User: The target is a bacterial NIF system FeS cluster assembly NifU C-terminal domain-containing protein.

Target sequence: MVASTSDPQVNMVLENIETMVASEGGRLELVDLGDTSLHVKYLPGVNEECPECVPTRDNVEMFMTMSLKLHAPLITDVTVEEGPPNV

Starting nanobody: EVQLVESGGGLVQPGGSLRLSCAASGRFFRRMTKAWYRQAPGKGRELVAGINSGGSTDYADSVKGRFTISRDNAKNTLYLQMNSLRPEDTAVYYCVASRYNFGDLFLVPDGGFDYWGQGTLVTVSS

Folding the sequences together gives this model.
């Protein structure tokens, strides 16, 4: 479950990335949204049927950064912190 | 490893219809986000339609109401029904898939699709 921010474009990106991680059992937590920065925590899931389907922290950061560049370009500093597995 | 093979392209008159098929190999295709991209001569690739693993669909504004994406999980096949075709629909159509499931496909950068077919040509002309 993604938290709502005051920026609708950031919310759209966060919701899409949340869907990606949640479908493999993971979770995304909003830590902080600044004027030009976004900090989230990624708790990865486990998918024994398709281990490759579970995004890495680097994958989450890549997709978030690229989507924000297109849809919320004021956010130039993205931090994706990896937490423990969402078990 | 997933392999994607498109079929069903061809020459059709404006106002006509075509149905594209994409046969997939690989045991995880049903769990993937699937889509059709197209590339017209001299233009960049664009997302046409997509369907996620849960069955939720997205369409480009230019094709809404005319094209329908669907899938048959038992046959490992993705379809695109194209109705009311126009000359601007002329393009090579690519079946694509991502190992990740997304909720809104138009927020996904092109690099988010890991597997691409070779393409099938659709020509809409008098």
């Amino acid at each position: 479950m993604v938290a709502s921010t005051s920026d609708p474009q950031v919310n759209m990106v966060l919701e899409n990335i949340e869907t990606m991680v949640a479908s493999e059992g993971g979770r995304l937590e909003l830590v902080d949204l600044g004027d030009t920065s976004l900090h989230v925590k990624y708790l990865p899931g486990v998918n024994e049927e398709c281990p490759e389907c579970v995004p890495t922290r680097d994958n989450v950061e890549m997709f978030m950064t690229m989507s924000l560049k297109l849809h919320a370009p004021l956010i130039t500093d993205v931090t994706v912190e990896e937490g423990p597995p969402n078990v | 490893e997933v392999q994607l093979v498109e079929s069903g392209g061809g020459l059709v008159q404006p106002g006509g219809s075509l149905r594209l098929s994409c046969a997939a190999s690989g045991r995880f295709f049903r769990r993937m986000t699937k889509a059709w991209y197209r590339q017209a001569p001299g233009k960049g690739r664009e997302l046409v339609a997509g369907i996620n693993s849960g069955g939720s669909t997205d369409y480009a504004d230019s094709v809404k109401g005319r094209f329908t994406i669907s899938r048959d999980n038992a046959k490992n096949t993705l379809y695109l029904q194209m109705n009311s075709l126009r000359p601007e629909d002329t393009a090579v159509y690519y079946c694509v898939a991502s190992r990740y499931n997304f909720g809104d496909l138009f927020l996904v950068p092109d690099g988010g699709f890991d597997y691409w077919g070779q393409g099938t040509l659709v020509t809409v002309s008098s």

Reply: All structures and binding changes here are computed predictions, unconfirmed by measurement.

User: Is swapping the nanobody's V to T at position 108 and G to A at position 112 a gain or a loss?

Reply: A predicted gain, making this the current lead. T108 hydrogen-bonds to target N16, which valine only grazed, and A112's added methyl rests against target F63. Either swap could be responsible.

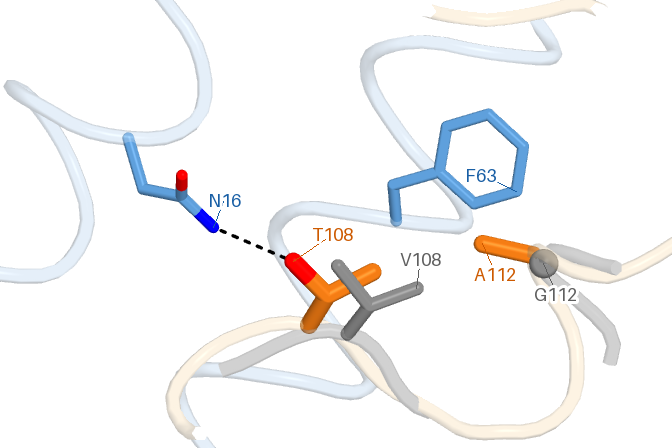
V to T at position 108 and G to A at position 112 beside target N16 and F63, with old side chains gray, new ones orange and target residues blue. In every panel, a dashed line is a polar contact in that particular model; some don't hold up in repeat predictions, and the text doesn't count them.

User: Would P to V at position 109 and A to S at position 112 leave binding unaffected?

Reply: No, predicted binding drops. P109 and A112 make nonpolar contacts with target M66 and F63, respectively. The swaps may disturb these, but the variant cannot be placed reliably.

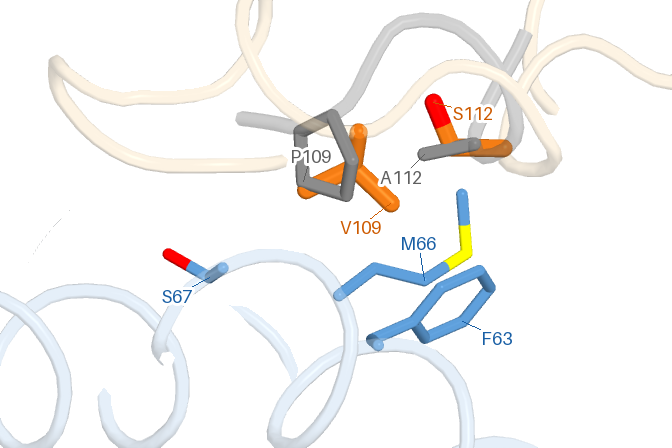
P to V at position 109 and A to S at position 112, near target F63 and M66.

User: Should I expect R to P at position 99 and A to G at position 112 to change binding?

Reply: Yes, for the worse, as modelled. R99 only brushes target E52 and C53. Proline might distort the loop, and glycine removes the methyl against target F63, but the new arrangement is uncertain.

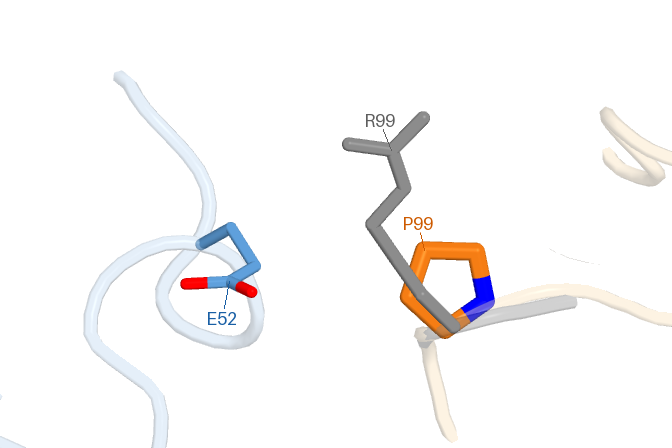
R to P at position 99, near target E52.

User: Does Y to P at position 100, with T to V at position 108, strengthen, weaken or preserve binding?

Reply: It greatly weakens predicted binding. Y100 lies against target M20, P55 and F63 and hydrogen-bonds to N59. No dependable structure emerges, but losing that ring and T108's hydroxyl plausibly hurts.

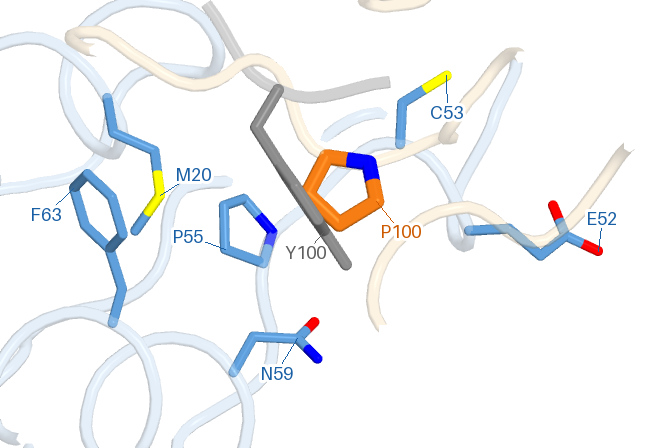
Y to P at position 100, among target M20, P55, N59 and F63.

User: Do Y to F at position 100, D to N at position 104 and A to G at position 112 make a stronger partner?

Reply: No, a roughly equivalent one by prediction, so the current lead stays. F100 keeps tyrosine's neighbors without the hydrogen bond, N104 retains a backbone hydrogen bond to target N16, and G112 nearly loses target F63. Opposing effects could be cancelling.

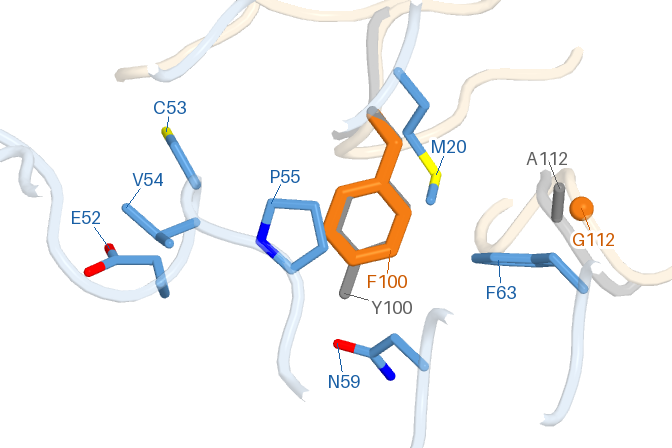
Y to F at position 100 and A to G at position 112, near target M20, N59 and F63.

User: Is Y to V at position 100, with N to S at position 101, a downgrade?

Reply: Yes, a large predicted downgrade, with no trustworthy placement. N101 only skims target T19, M20 and S23, so the lost ring is the likelier cause, though it is not isolated.

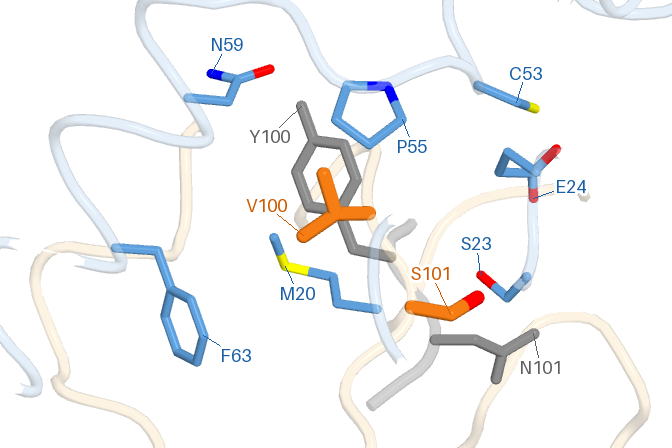
Y to V at position 100 and N to S at position 101, near target M20, S23 and F63.

User: Is G to D at position 103, with F to I at position 106, a gain or a loss?

Reply: Neither, by prediction, and the swaps are dropped. D103 keeps the backbone bond to target N16 and reaches T19, while I106's backbone bonds to target H71, previously just grazed. These extra contacts bring no evident benefit.

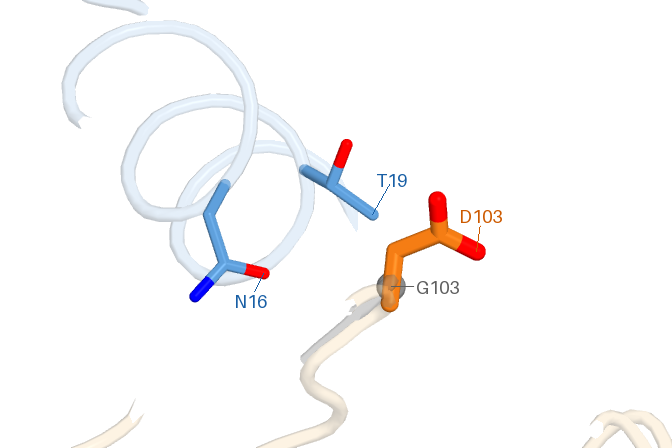
G to D at position 103, beside target N16 and T19.

User: Would Y to R at position 100 and D to Y at position 104 leave binding unaffected?

Reply: No, computed binding falls sharply. Charged arginine probably suits Y100's largely nonpolar surroundings poorly. Whether Y104 keeps the backbone bond to target N16 is unresolved.

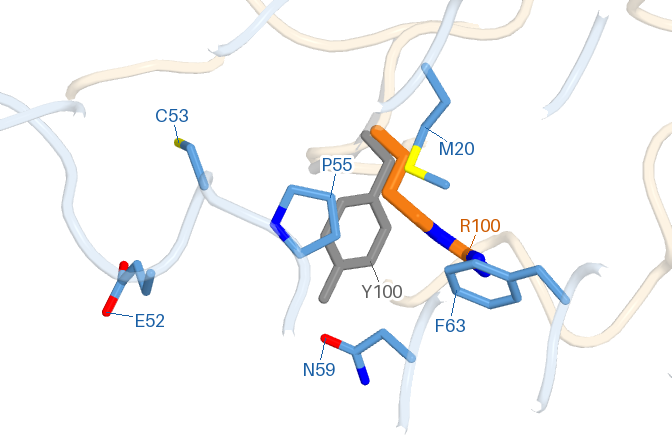
Y to R at position 100, overlaid on the earlier design's pose near target M20, P55 and F63.

User: Should Y to D at position 100 and P to V at position 109 leave binding intact?

Reply: No, expect it to get much worse. The new contacts are uncertain, but aspartate would bring charge near target M20 and F63, and valine replaces the rigid proline against target M66.

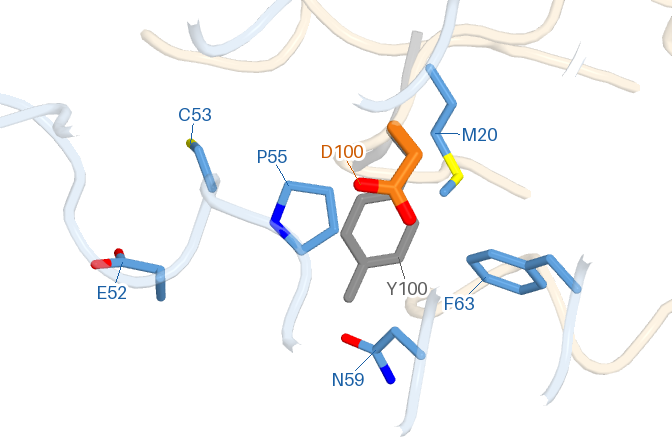
Y to D at position 100, near target M20, P55 and F63.

User: What is your estimate for Y to L at position 100 alone?

Reply: It weakens predicted binding, leaving no reliable pose. Leucine is hydrophobic too, so the patch around target M20, P55 and F63 seems to prefer a broad, flat ring.

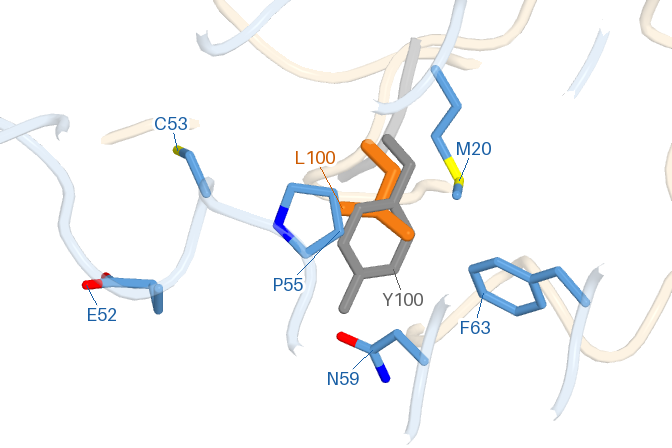
Y to L at position 100, facing target M20, P55 and F63.

User: Do R to K at position 27, Y to G at position 100 and L to F at position 107 make a stronger partner?

Reply: No, a far weaker one, as modelled. R27 has no stable contact, whereas L107 nestles against target M12, N16 and H71. Crowding there or losing Y100's ring could matter, but the variant's placement is unclear.

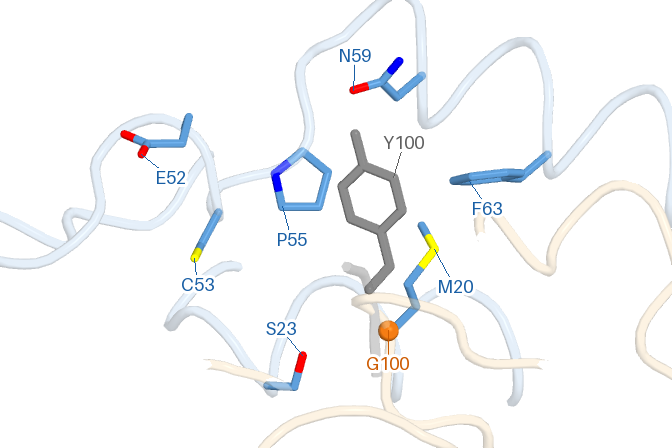
Y to G at position 100, near target M20, P55 and F63.

User: Is F to H at position 28 a downgrade?

Reply: No, a predicted lateral move, which is not kept. Both rings lean on target C50, suggesting this contact tolerates added polarity.

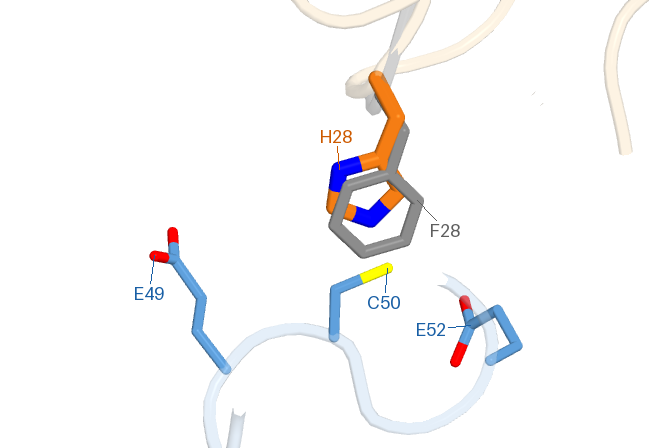
F to H at position 28, beside target E49, C50 and E52.

User: Is F to D at position 28, with Y to F at position 100, a gain or a loss?

Reply: A predicted gain, and it becomes the current lead. F100 gives up the hydrogen bond but sits against target M20, C53, P55, N59 and F63. D28 loses target C50 and approaches the like-charged E52, normally unfavorable, so the contacts do not readily explain the gain.

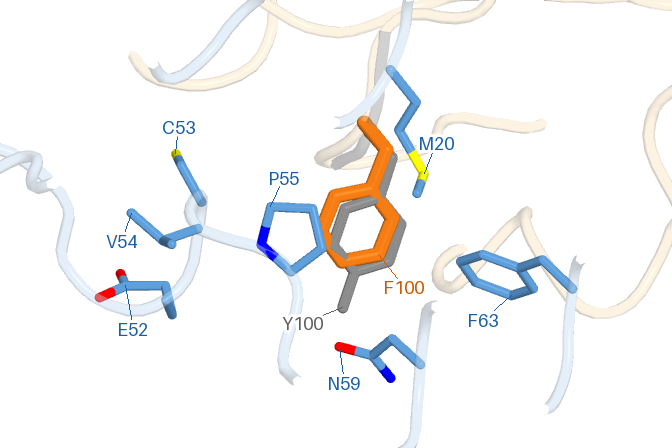
Y to F at position 100, among target M20, C53, P55, N59 and F63.

User: Would F to L at position 106 and G to E at position 111 leave binding unaffected?

Reply: No, modelled binding rises, and both carry forward. Glancing contacts become closer ones: L106's backbone bonds to target H71, and E111 lies along target M62 and M66, perhaps through its methylene groups. R99 meanwhile loses a hydrogen bond to target E52's backbone.

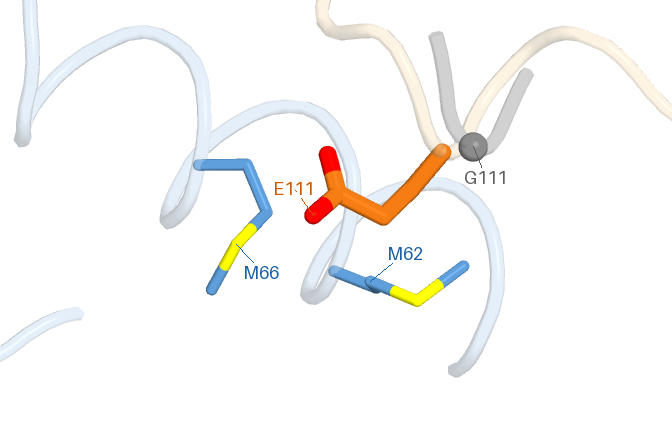
G to E at position 111, beside target M62 and M66.

User: Should I expect D to N at position 104 and T to D at position 108 to change binding?

Reply: Yes, much for the worse, by prediction. Both positions still hydrogen-bond to target N16, but P109 loses target F63 and E111 loses target M62. A charge at 108 may shift the loop.

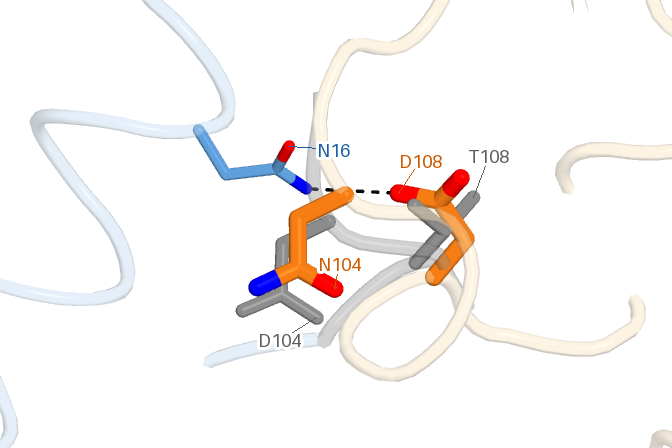
D to N at position 104 and T to D at position 108, around target N16.

User: Does R to N at position 99, with F to M at position 102, strengthen, weaken or preserve binding?

Reply: It severely weakens predicted binding. F102 presses against target N16, M20 and F63, whereas methionine merely brushes target T19. N99 and F100 gain target C53 and N101 gains target S23, apparently too little to replace that ring.

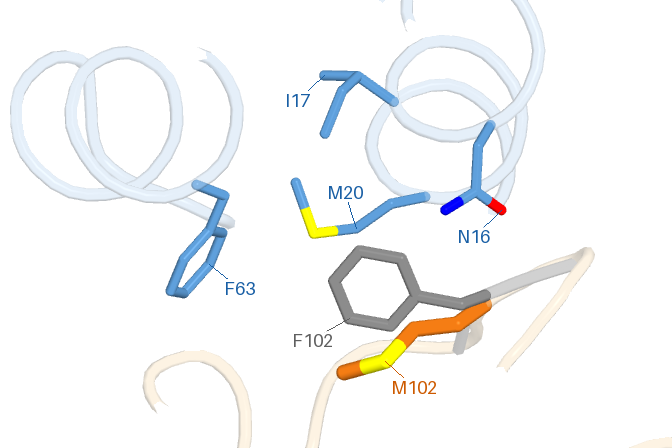
F to M at position 102, near target N16, M20 and F63.

User: Do R to G at position 99 and L to N at position 107 make a stronger partner?

Reply: No, a much weaker one, as computed. G99 loses arginine's faint contacts. N107 still meets target M12 and H71 but loses N16 and the backbone bond to S67. Although D104 settles against target N16, P109 and E111 lose target F63 and M62, respectively. Leucine may help seat the whole loop.

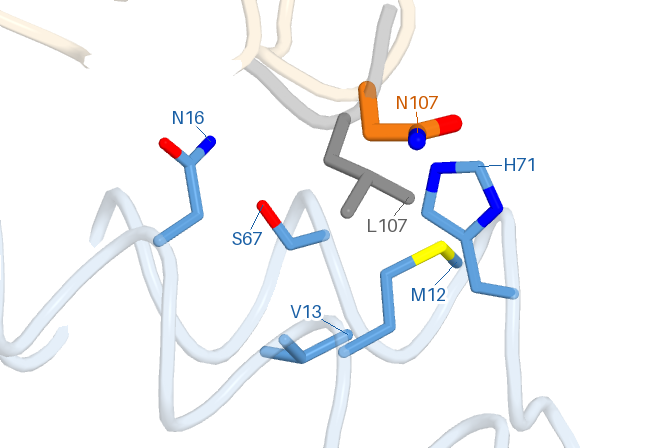
L to N at position 107, among target M12, N16, S67 and H71.

User: Is D to E at position 110 a downgrade?

Reply: No, a predicted upgrade, and it becomes the current lead. Neither residue touches the target consistently, so contacts leave this unexplained.

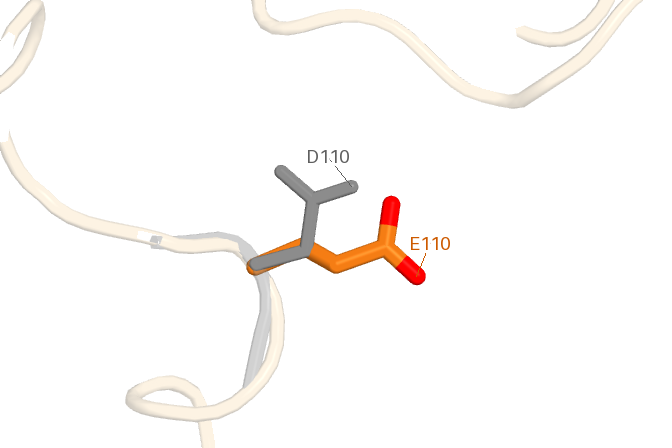
D to E at position 110, with no target residue close enough to draw.

User: Are N to T at position 52, N to L at position 101 and D to N at position 104 a gain or a loss?

Reply: A predicted gain, and all are kept. L101 rests on target S23, which asparagine only skimmed, and R99 regains its bond to target E52's backbone. The binder's T52 makes no lasting contact, and N104 keeps the backbone bond to target N16. No single swap can be credited.

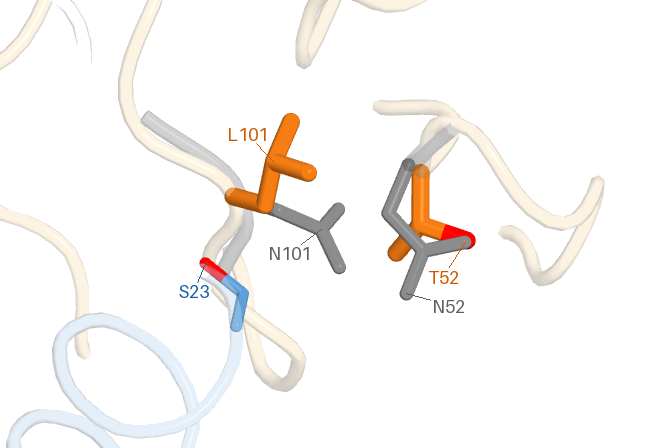
N to L at position 101 and N to T at position 52, with target S23.

User: Which design is best overall, and what does this target want?

Reply: The current lead, predicted to bind far better than the starting nanobody, is: EVQLVESGGGLVQPGGSLRLSCAASGRDFRRMTKAWYRQAPGKGRELVAGITSGGSTDYADSVKGRFTISRDNAKNTLYLQMNSLRPEDTAVYYCVASRFLFGNLLLTPEEAFDYWGQGTLVTVSS

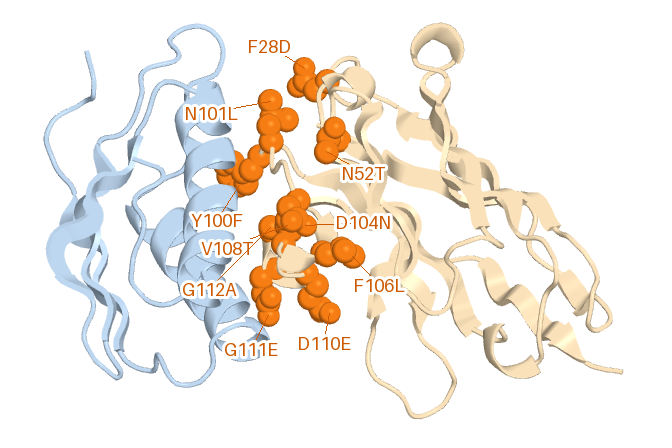
The final complex, with the target pale blue, the binder pale orange and changed side chains as orange spheres.

The predictions favor an interface carried by CDR3, the nanobody's third binding loop, which is confidently placed in this design. They favor aromatic rings at 100 and 102 against target M20 and F63, and leucine at 107 against target M12, N16 and H71. P109, E111 and A112 cover the target's nonpolar M62, F63 and M66, while L101 meets target S23. Neutral T108 and backbone bonds from 103 and 104 engage target N16.

Above all, they disfavor a nonaromatic residue at 100. Judging only from combined swaps, they also argue against methionine at 102, asparagine at 107, aspartate at 108 and valine at 109.